The target is bacterial 6,7-dimethyl-8-ribityllumazine synthase.

Target sequence: MTEQVTNSTETAGARIALVTASFNEPVTGLLLEGCRATLLEKGLRQSDLEEYRVPGAWELPLACQKLVNTGRYAAVIALGAVIRGETAHFDFISAECARGLQQVSLDSGVPVAFGVLTTENGEQAMDRADPARKNKGREVALAALAMVALNEEIADVS

Starting minibinder sequence: SIEEVEKAMRKYIKELGPDFNGEELFEELIEAGFSQEEIEEVFRKHLQEIQEIAIELKKQKKN

Co-folded model of the target and the binder:
């Protein structure tokens, strides 16, 4: 009787979708790198991670909605970057992306982790995304896993 | 006007082609001289349409 009790506590059916915006790729690639590494460190296998791409942050809510509606995923992680320019599209795009992602999560009951950086400039974005620095991708991965665990706890209450 | 923004939006989506995304569309409309308020209203009105077109065009570029 083999027993693997350490960090491998979820079932074989715990899949996580990672949706990464291609716009601002240097930043979003680092977010993905940190996020993926953290999920693997926490015991998920590469086969538990399904990775998707969208053109930009504006498209993240619809892609996440499509993914939660498949019923395949215990959580969806949205990864993107919106960097302030001289126009107000930064405020609008950032706000609508965050609102849409939260609405997808609330409507479906599937956790949607917010890995969308909203920063004043590219240097700040790189600092936050870099796995060797602030590693925000790690923080988002941990938040997603915490919500998966909370959902399992809540299901056991009944 | 909202109708003028909608017409320009459809024109710019075709011009941006397979690299289209919502952020770039917004910027094109600003550069064309439309008011930020009108552009935001059009984006809200056509929220899923703009998202779906961008996703579909990117998918066609891969194949």
């Amino acid at each position: 009787m083999t027993e693997q009790v350490t960090n491998s506590t979820e079932t074989a059916g715990a899949r996580i979708a990672l949706v990464t915006a291609s716009f601002n790729e240097p930043v979003t690639g680092l977010l993905l790198e940190g996020c993926r590494a953290t999920l693997l460190e926490k015991g998920l296998r590469q086969s538990d991670l399904e990775e998707y791409r969208v053109p930009g942050a504006w498209e993240l809510p619809l892609a996440c909605q499509k993914l939660v509606n498949t019923g395949r995923y215990a959580a969806v992680i949205a990864l993107g970057a919106v960097i302030r320019g001289e126009t107000a599209h930064f405020d609008f795009i950032s706000a609508e992306c965050a609102r849409g992602l939260q609405q997808v999560s609330l409507d479906s009951g599937v956790p949607v982790a917010f890995g969308v950086l909203t920063t004043e400039n590219g240097e700040q974005a790189m600092d936050r995304a870099d796995p060797a620095r602030k590693n925000k991708g790690r923080e988002v991965a941990l938040a997603a896993l915490a919500m998966v665990a909370l959902n399992e706890e809540i299901a056991d209450v009944s | 006007s909202i109708e003028e923004v909608e017409k320009a939006m459809r024109k710019y989506i075709k011009e941006l082609g397979p690299d289209f995304n919502g952020e770039e569309l917004f910027e094109e409309l600003i550069e064309a001289g439309f008011s930020q308020e009108e552009i935001e209203e059009v984006f809200r009105k056509h929220l899923q349409e703009i998202q779906e077109i961008a996703i579909e065009l990117k998918k066609q570029k891969k194949n």

All structures and effects on binding described here are computed, not measured.

The first variant changes Ile55 to Val in helix 3 of the binder, where the isoleucine rests against target Glu59 and Leu62. The substitution is expected to reduce affinity, and the starting design remains the current lead. No reliable bound structure emerges. Valine is one carbon smaller and may fall short of the surface that isoleucine reaches.

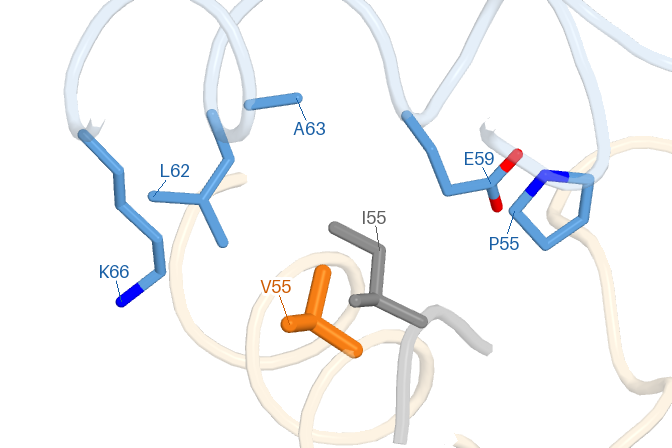
Ile55 to Val, with the old side chain in gray, the new one in orange, and target residues including Glu59 and Leu62 in blue. These views use one predicted model apiece and draw its polar contacts as dashes; the description keeps to bonds found in a majority of the models.

Glu27 to Ser in helix 2 is paired with Gln51 to Val in helix 3. Glu27 only grazes target Thr87 and His89, whereas Gln51 hydrogen-bonds to the backbone of target Trp58 and lies against that residue, Glu59 and Leu62. The calculation disfavors the pair and cannot place the binder with confidence. Valine has no side-chain group to make the hydrogen bond, a plausible cost, although the two effects are not separated.

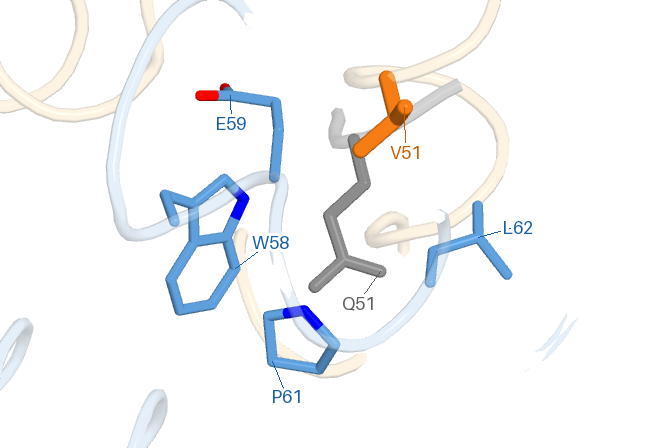
Gln51 to Val beside target Trp58, Glu59, Pro61 and Leu62.

Another variant combines Asn21 to Ser, in the loop before helix 2, with Glu40 to Met in helix 3. Asn21 contacts target Pro55 and Gly56, and Glu40 contacts target Phe92. This combination is computed to be unfavorable, and its binding geometry is uncertain. The shorter serine may lose touch with the target loop, but the methionine could equally be responsible.

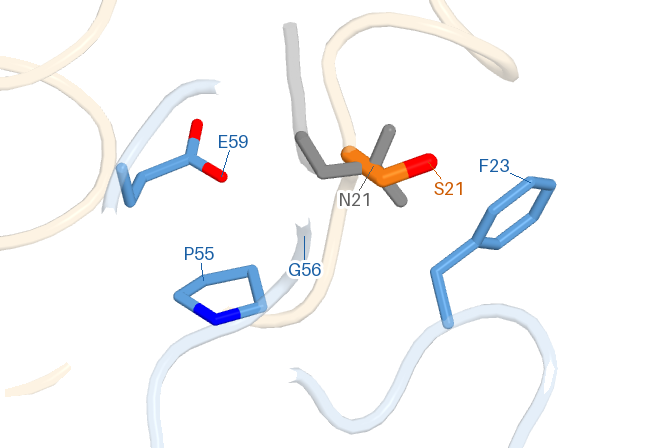
Asn21 to Ser near target Phe23, Pro55 and Gly56.

Gly22 to Trp in helix 2 comes with Lys58 to Asn in helix 3. The glycine backbone hydrogen-bonds to target Glu59, while the lysine lies along target Val54 and Pro55. The modelled interface deteriorates, leaving no dependable pose. A bulky indole could block the close approach that glycine allows, and asparagine offers less nonpolar surface than lysine.

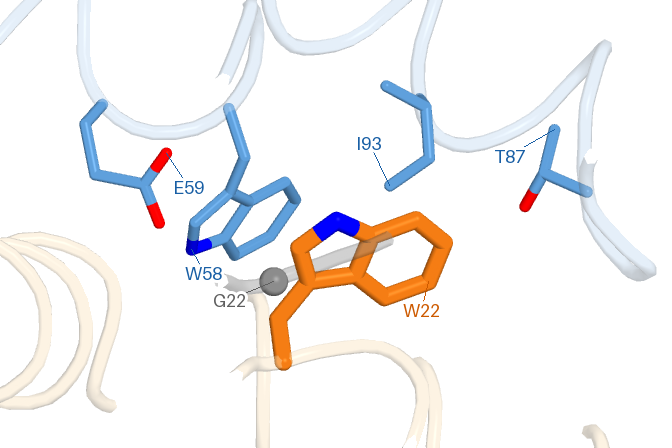
Gly22 to Trp with target Trp58, Glu59, Thr87 and Ile93.

Ala54 to Val alters a helix 3 residue that sits against target Pro55 and Glu59. The substitution is disfavored by the calculation, so the starting design is still the current lead. Without a trustworthy model of the complex the cause is open, but a branched side chain may fit poorly where a single methyl group already meets the target.

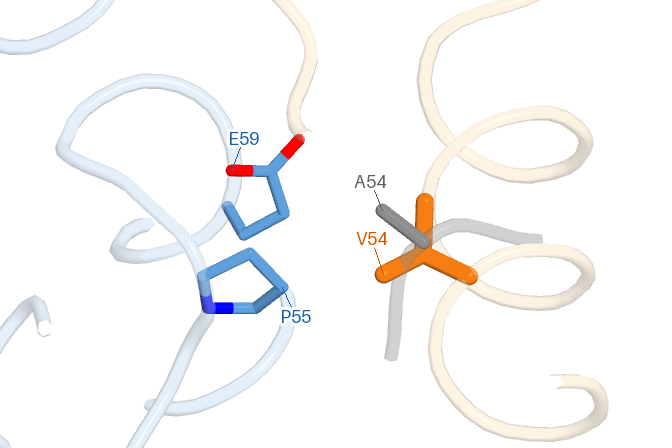
Ala54 to Val next to target Pro55 and Glu59.

Lys58 to Phe replaces the helix 3 lysine that contacts target Val54 and Pro55. It is expected to enhance affinity greatly, and this variant becomes the current lead. The phenylalanine keeps both contacts and also reaches target Ser22 and Arg53. A rigid, nonpolar ring probably covers this patch of strand and loop better than a flexible, charged chain. The gain comes despite two losses elsewhere: the salt bridge from binder Arg44 to target Glu96, and the contact of binder Gln51 with target Glu59.

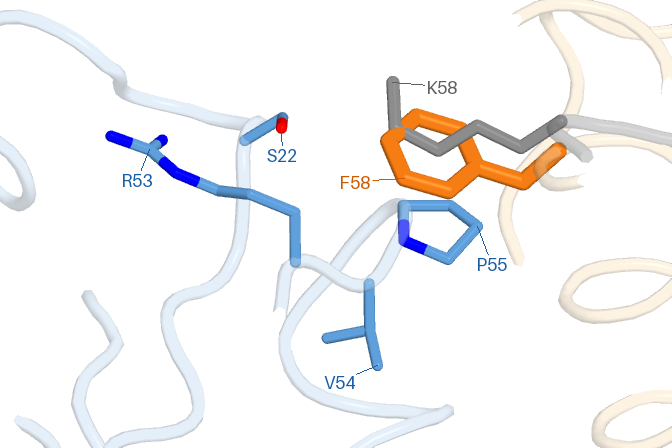
Lys58 to Phe among target Ser22, Arg53, Val54 and Pro55.

On this background, Gln51 to Phe replaces the residue that hydrogen-bonds to the target Trp58 backbone and touches both Trp58 and Leu62. The modelled interface deteriorates sharply, and no bound arrangement is predicted with confidence. The ring cannot supply the amide's hydrogen bond and may also be too large for the site.

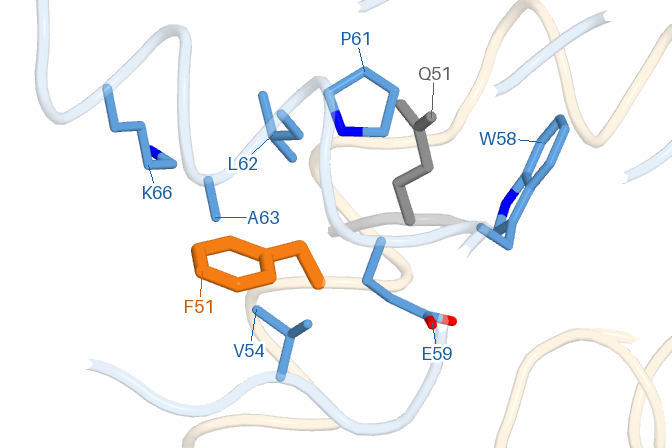
Gln51 to Phe with nearby target residues, including Trp58, Glu59 and Leu62.

Arg44 to Ile changes a helix 3 residue that, in the current lead, leans on target Phe92. Predicted affinity is essentially unchanged, and the substitution is not carried forward. Isoleucine maintains the Phe92 contact and also touches target Glu96. Either side chain appears to provide enough aliphatic surface, which suggests that the positive charge is dispensable here.

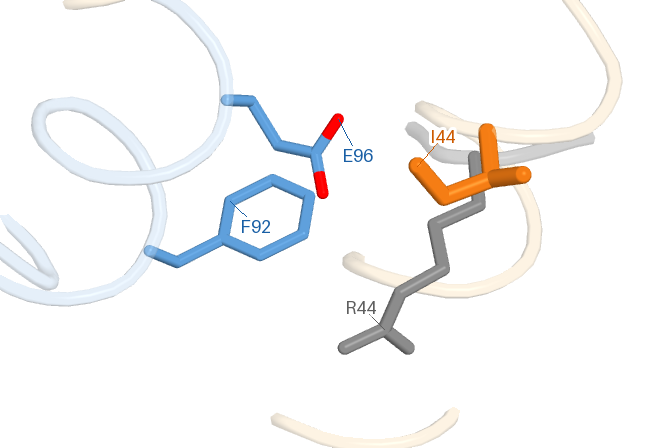
Arg44 to Ile beside target Phe92 and Glu96.

Asn21 to Tyr places an aromatic ring in the binder loop, where the asparagine now contacts target Pro55. The change is computed to be unfavorable. Tyrosine retains Pro55 and reaches target Phe23, but binder Glu24 loses its own contact with that phenylalanine. The larger side chain may therefore displace a neighbor instead of extending the interface.

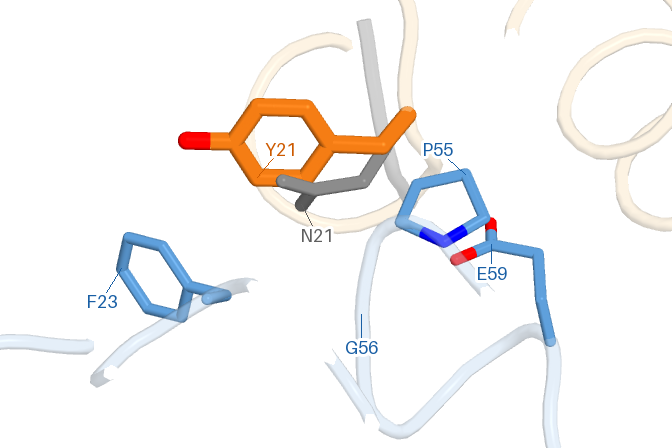
Ash21 to Tyr near target Phe23, Pro55, Gly56 and Glu59.

Ile50 to Tyr and Glu52 to Tyr are made together in helix 3. Ile50 has only marginal contact with target Trp58; Glu52 lies against target Leu62 and forms a salt bridge with target Lys66. The calculation strongly disfavors this variant and yields no reliable complex. Neutral tyrosine cannot preserve the salt bridge, and two large rings may crowd the helix face, but neither substitution can be singled out.

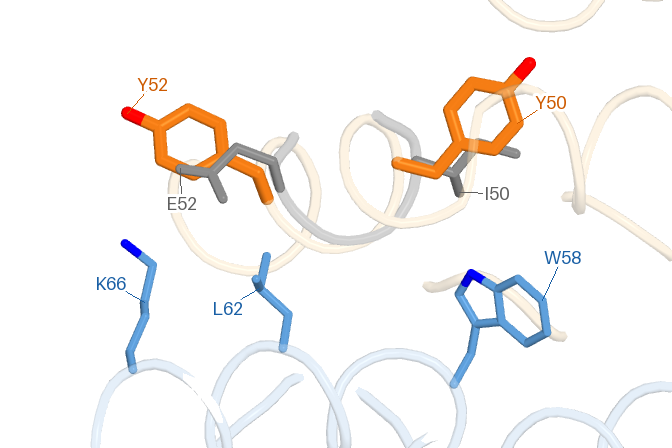
Ile50 to Tyr and Glu52 to Tyr with target Trp58, Leu62 and Lys66.

Gln51 to Val is next tested alone, removing the amide that bonds to the target Trp58 backbone from a position also touching target Leu62. It is expected to reduce affinity. Valine contacts target Trp58, Glu59 and Leu62, but the hydrogen bond is gone, and binder Ile55 loses its contacts with target Leu62 and Ala63. Together with the other variants at position 51, this suggests that nonpolar contact does not replace the glutamine's polar anchor, which may also help seat the next turn of the helix.

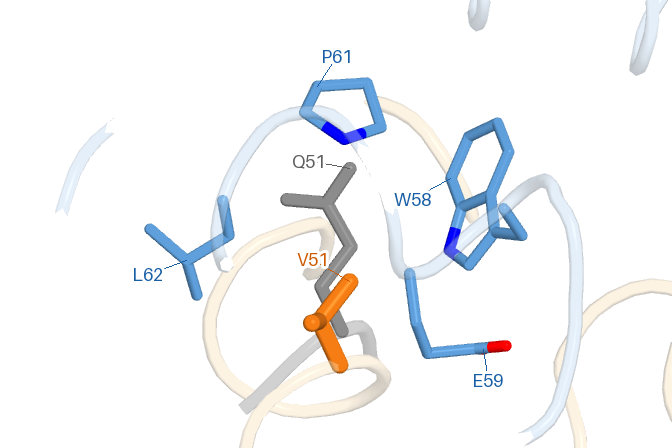
Gln51 to Val with target Trp58, Glu59, Pro61 and Leu62.

Ile50 to Val is combined with Ala54 to Tyr, both in helix 3. In the current lead, Ile50 brushes target Trp58 and Ala54 sits against target Glu59. The result is computed to be highly unfavorable. Val50 makes only glancing contact with those two target residues, and Tyr54 still rests on Glu59 alone. Elsewhere, binder Glu27 gains packing and a hydrogen bond with target His89, and binder Arg44 regains its salt bridge to target Glu96, so the contacts do not explain the outcome. Limited room at position 54 would fit both this result and Ala54 to Val, though the tyrosine is not tested alone.

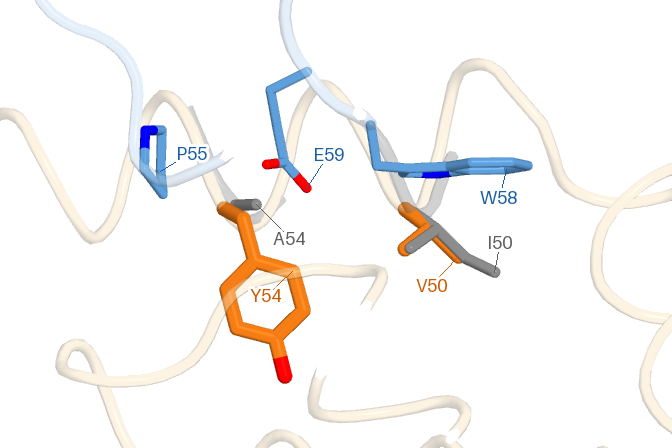
Ile50 to Val and Ala54 to Tyr near target Pro55, Trp58 and Glu59.

Glu23 to Leu changes a helix 2 residue that lies against target Phe23. Predicted affinity falls steeply, and the binder has no well-defined position on the target. Although leucine is usually a good partner for an aromatic ring, the shape or polar tip of glutamate seems to matter here.

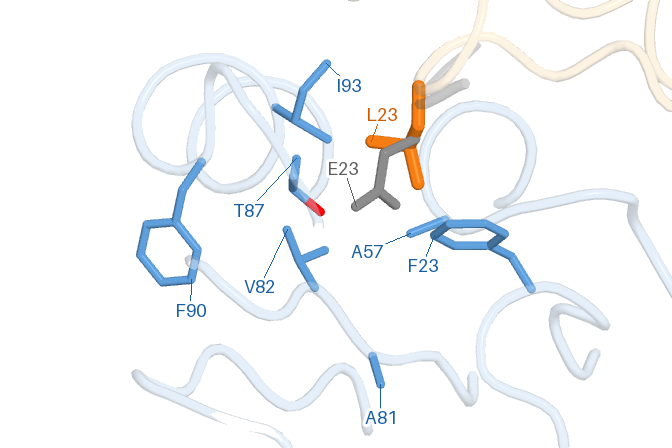
Glu23 to Leu among target residues including Phe23, Val82, Phe90 and Ile93.

The same Glu23 to Leu substitution is then paired with Phe58 to Ala. The glutamate contacts target Phe23, and the binder's phenylalanine covers target Ser22, Arg53, Val54 and Pro55. This pair is strongly disfavored by the calculation, again without a credible pose. The leucine is already damaging alone, so the cost of removing the ring, though likely, cannot be judged separately.

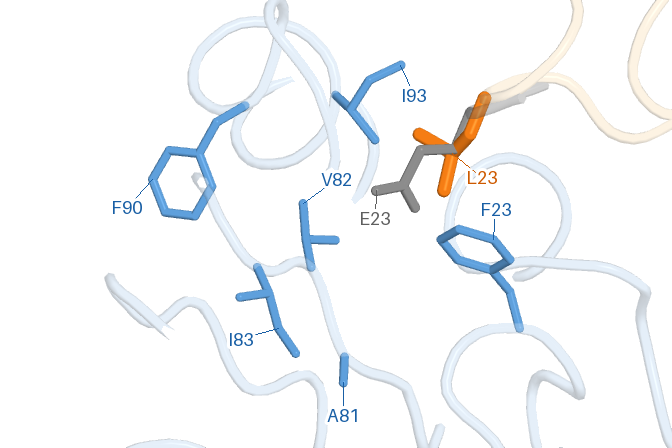
Glu23 to Leu with target residues including Phe23, Ile83 and Ile93.

Glu40 to Asp shortens a helix 3 side chain that rests on target Phe92, while keeping its charge. The modelled interface deteriorates markedly. Aspartate still touches Phe92, so the contacts offer no clear explanation. It may bring its charge closer to the ring while offering less aliphatic surface, and it is also a poorer helix former than glutamate.

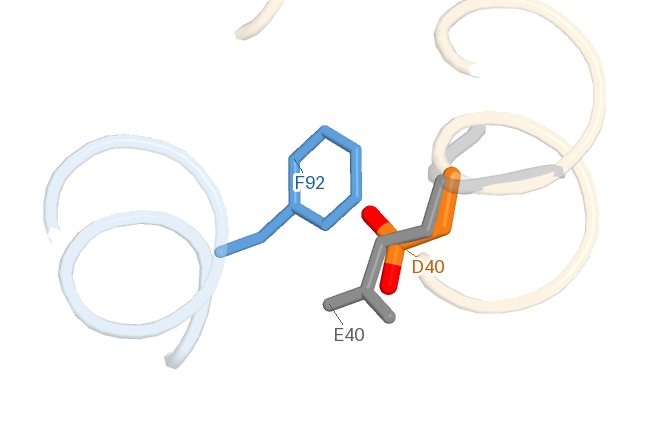
Glu40 to Asp beside target Phe92.

Glu23 to Val puts a smaller, branched side chain at the helix 2 position facing target Phe23. It is expected to reduce affinity substantially, leaving the variant with Lys58 to Phe alone as the current lead. Valine keeps the Phe23 contact and adds target Phe90, so lost contacts are not the evident cause. Since leucine also fares badly, the site may depend on glutamate's polarity or flexibility.

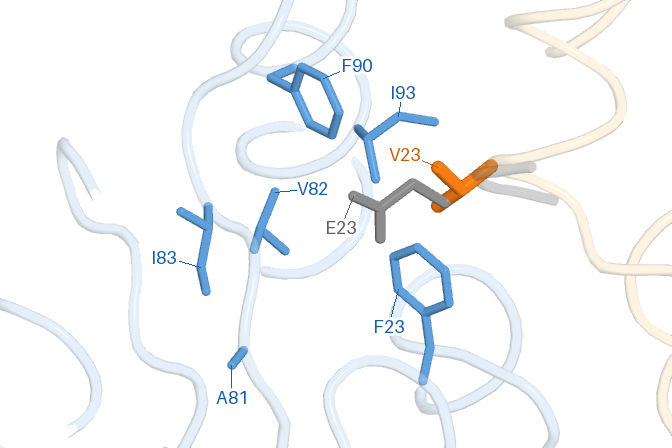
Glu23 to Val near target residues including Phe23, Phe90 and Ile93.

Leu47 to Arg introduces a charge in helix 3, where the leucine lies against target Trp58. The calculation favors the substitution, which joins Phe58 in the current lead. Arginine preserves the tryptophan contact and forms a salt bridge with target Glu96. Its long aliphatic stem probably stands in for leucine, while the new ion pair appears to outweigh any repulsion from nearby target Arg99.

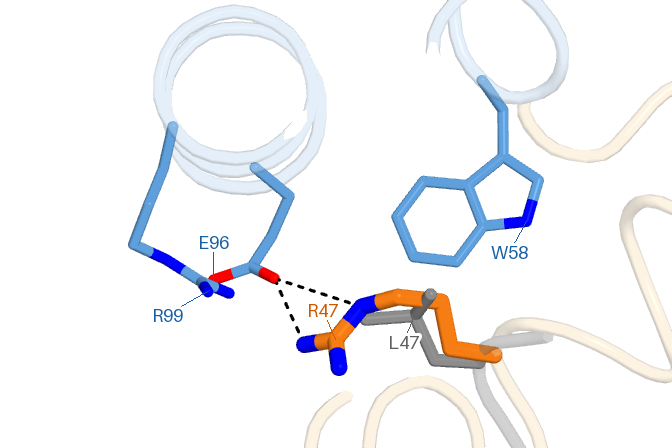
Leu47 to Arg with target Trp58, Glu96 and Arg99.

Phe20 to Leu in the binder loop is combined with Glu24 to Ile in helix 2. Phe20 scarcely reaches target Pro55, and Glu24 contacts target Phe23. The modelled interface improves, and both substitutions are retained. Leu20 remains at the fringe of Pro55, while Ile24 rests on the Phe23 ring. A nonpolar partner for that ring is a plausible source of the gain, but neither substitution is tested alone, so the credit belongs to the pair.

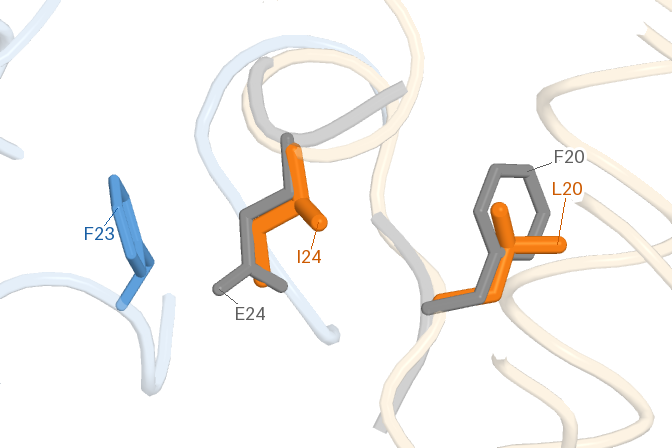
Phe20 to Leu and Glu24 to Ile, shown with target Phe23.

The best design overall carries Phe20 to Leu, Glu24 to Ile, Leu47 to Arg and Lys58 to Phe. It is computed to be far more favorable than the starting design, and its interface is predicted with confidence.

Final sequence: SIEEVEKAMRKYIKELGPDLNGEILFEELIEAGFSQEEIEEVFRKHRQEIQEIAIELFKQKKN

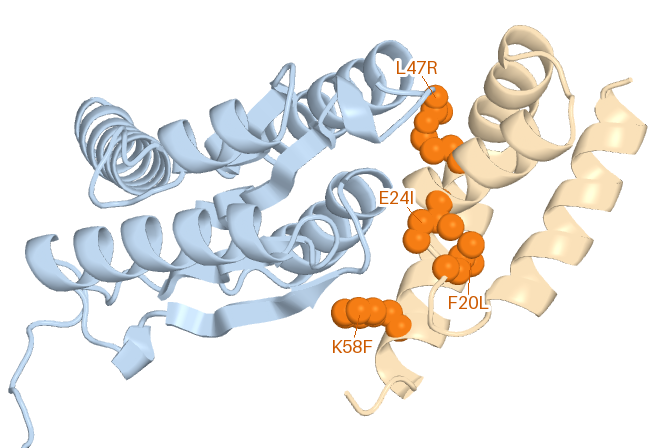
The whole final complex, with the target in pale blue, the binder in pale orange, and side chains that differ from the start as orange spheres.

For this target, the predictions favor a binder that combines nonpolar packing with a few well-placed polar groups. On helix 3, they favor an aromatic ring at position 58 to cover target Ser22 and Arg53 through Pro55, and a long, positive side chain at 47 to touch target Trp58 while pairing with Glu96. Glutamine is preferred at 51, where it bonds to the target backbone, and isoleucine over valine at 55, against target Glu59, Leu62 and Ala63. Binder Phe26 and Phe43, which are never varied, meet the target's aromatic residues Trp58, His89 and Phe92 between them, while position 44 accepts arginine or isoleucine. Evidence from paired substitutions, which is less direct, supports binder Leu20 with Ile24, Gly22 for its backbone bond to target Glu59, and Glu52 opposite target Lys66.

The predictions argue against enlarging binder Ala54, placing tyrosine at 21, shortening Glu40 to aspartate, and exchanging Gln51 or Glu23 for nonpolar residues. They also caution against giving every target ring a hydrophobic partner: binder positions 23 and 24 both touch target Phe23, yet the favored design has glutamate at the first and isoleucine at the second.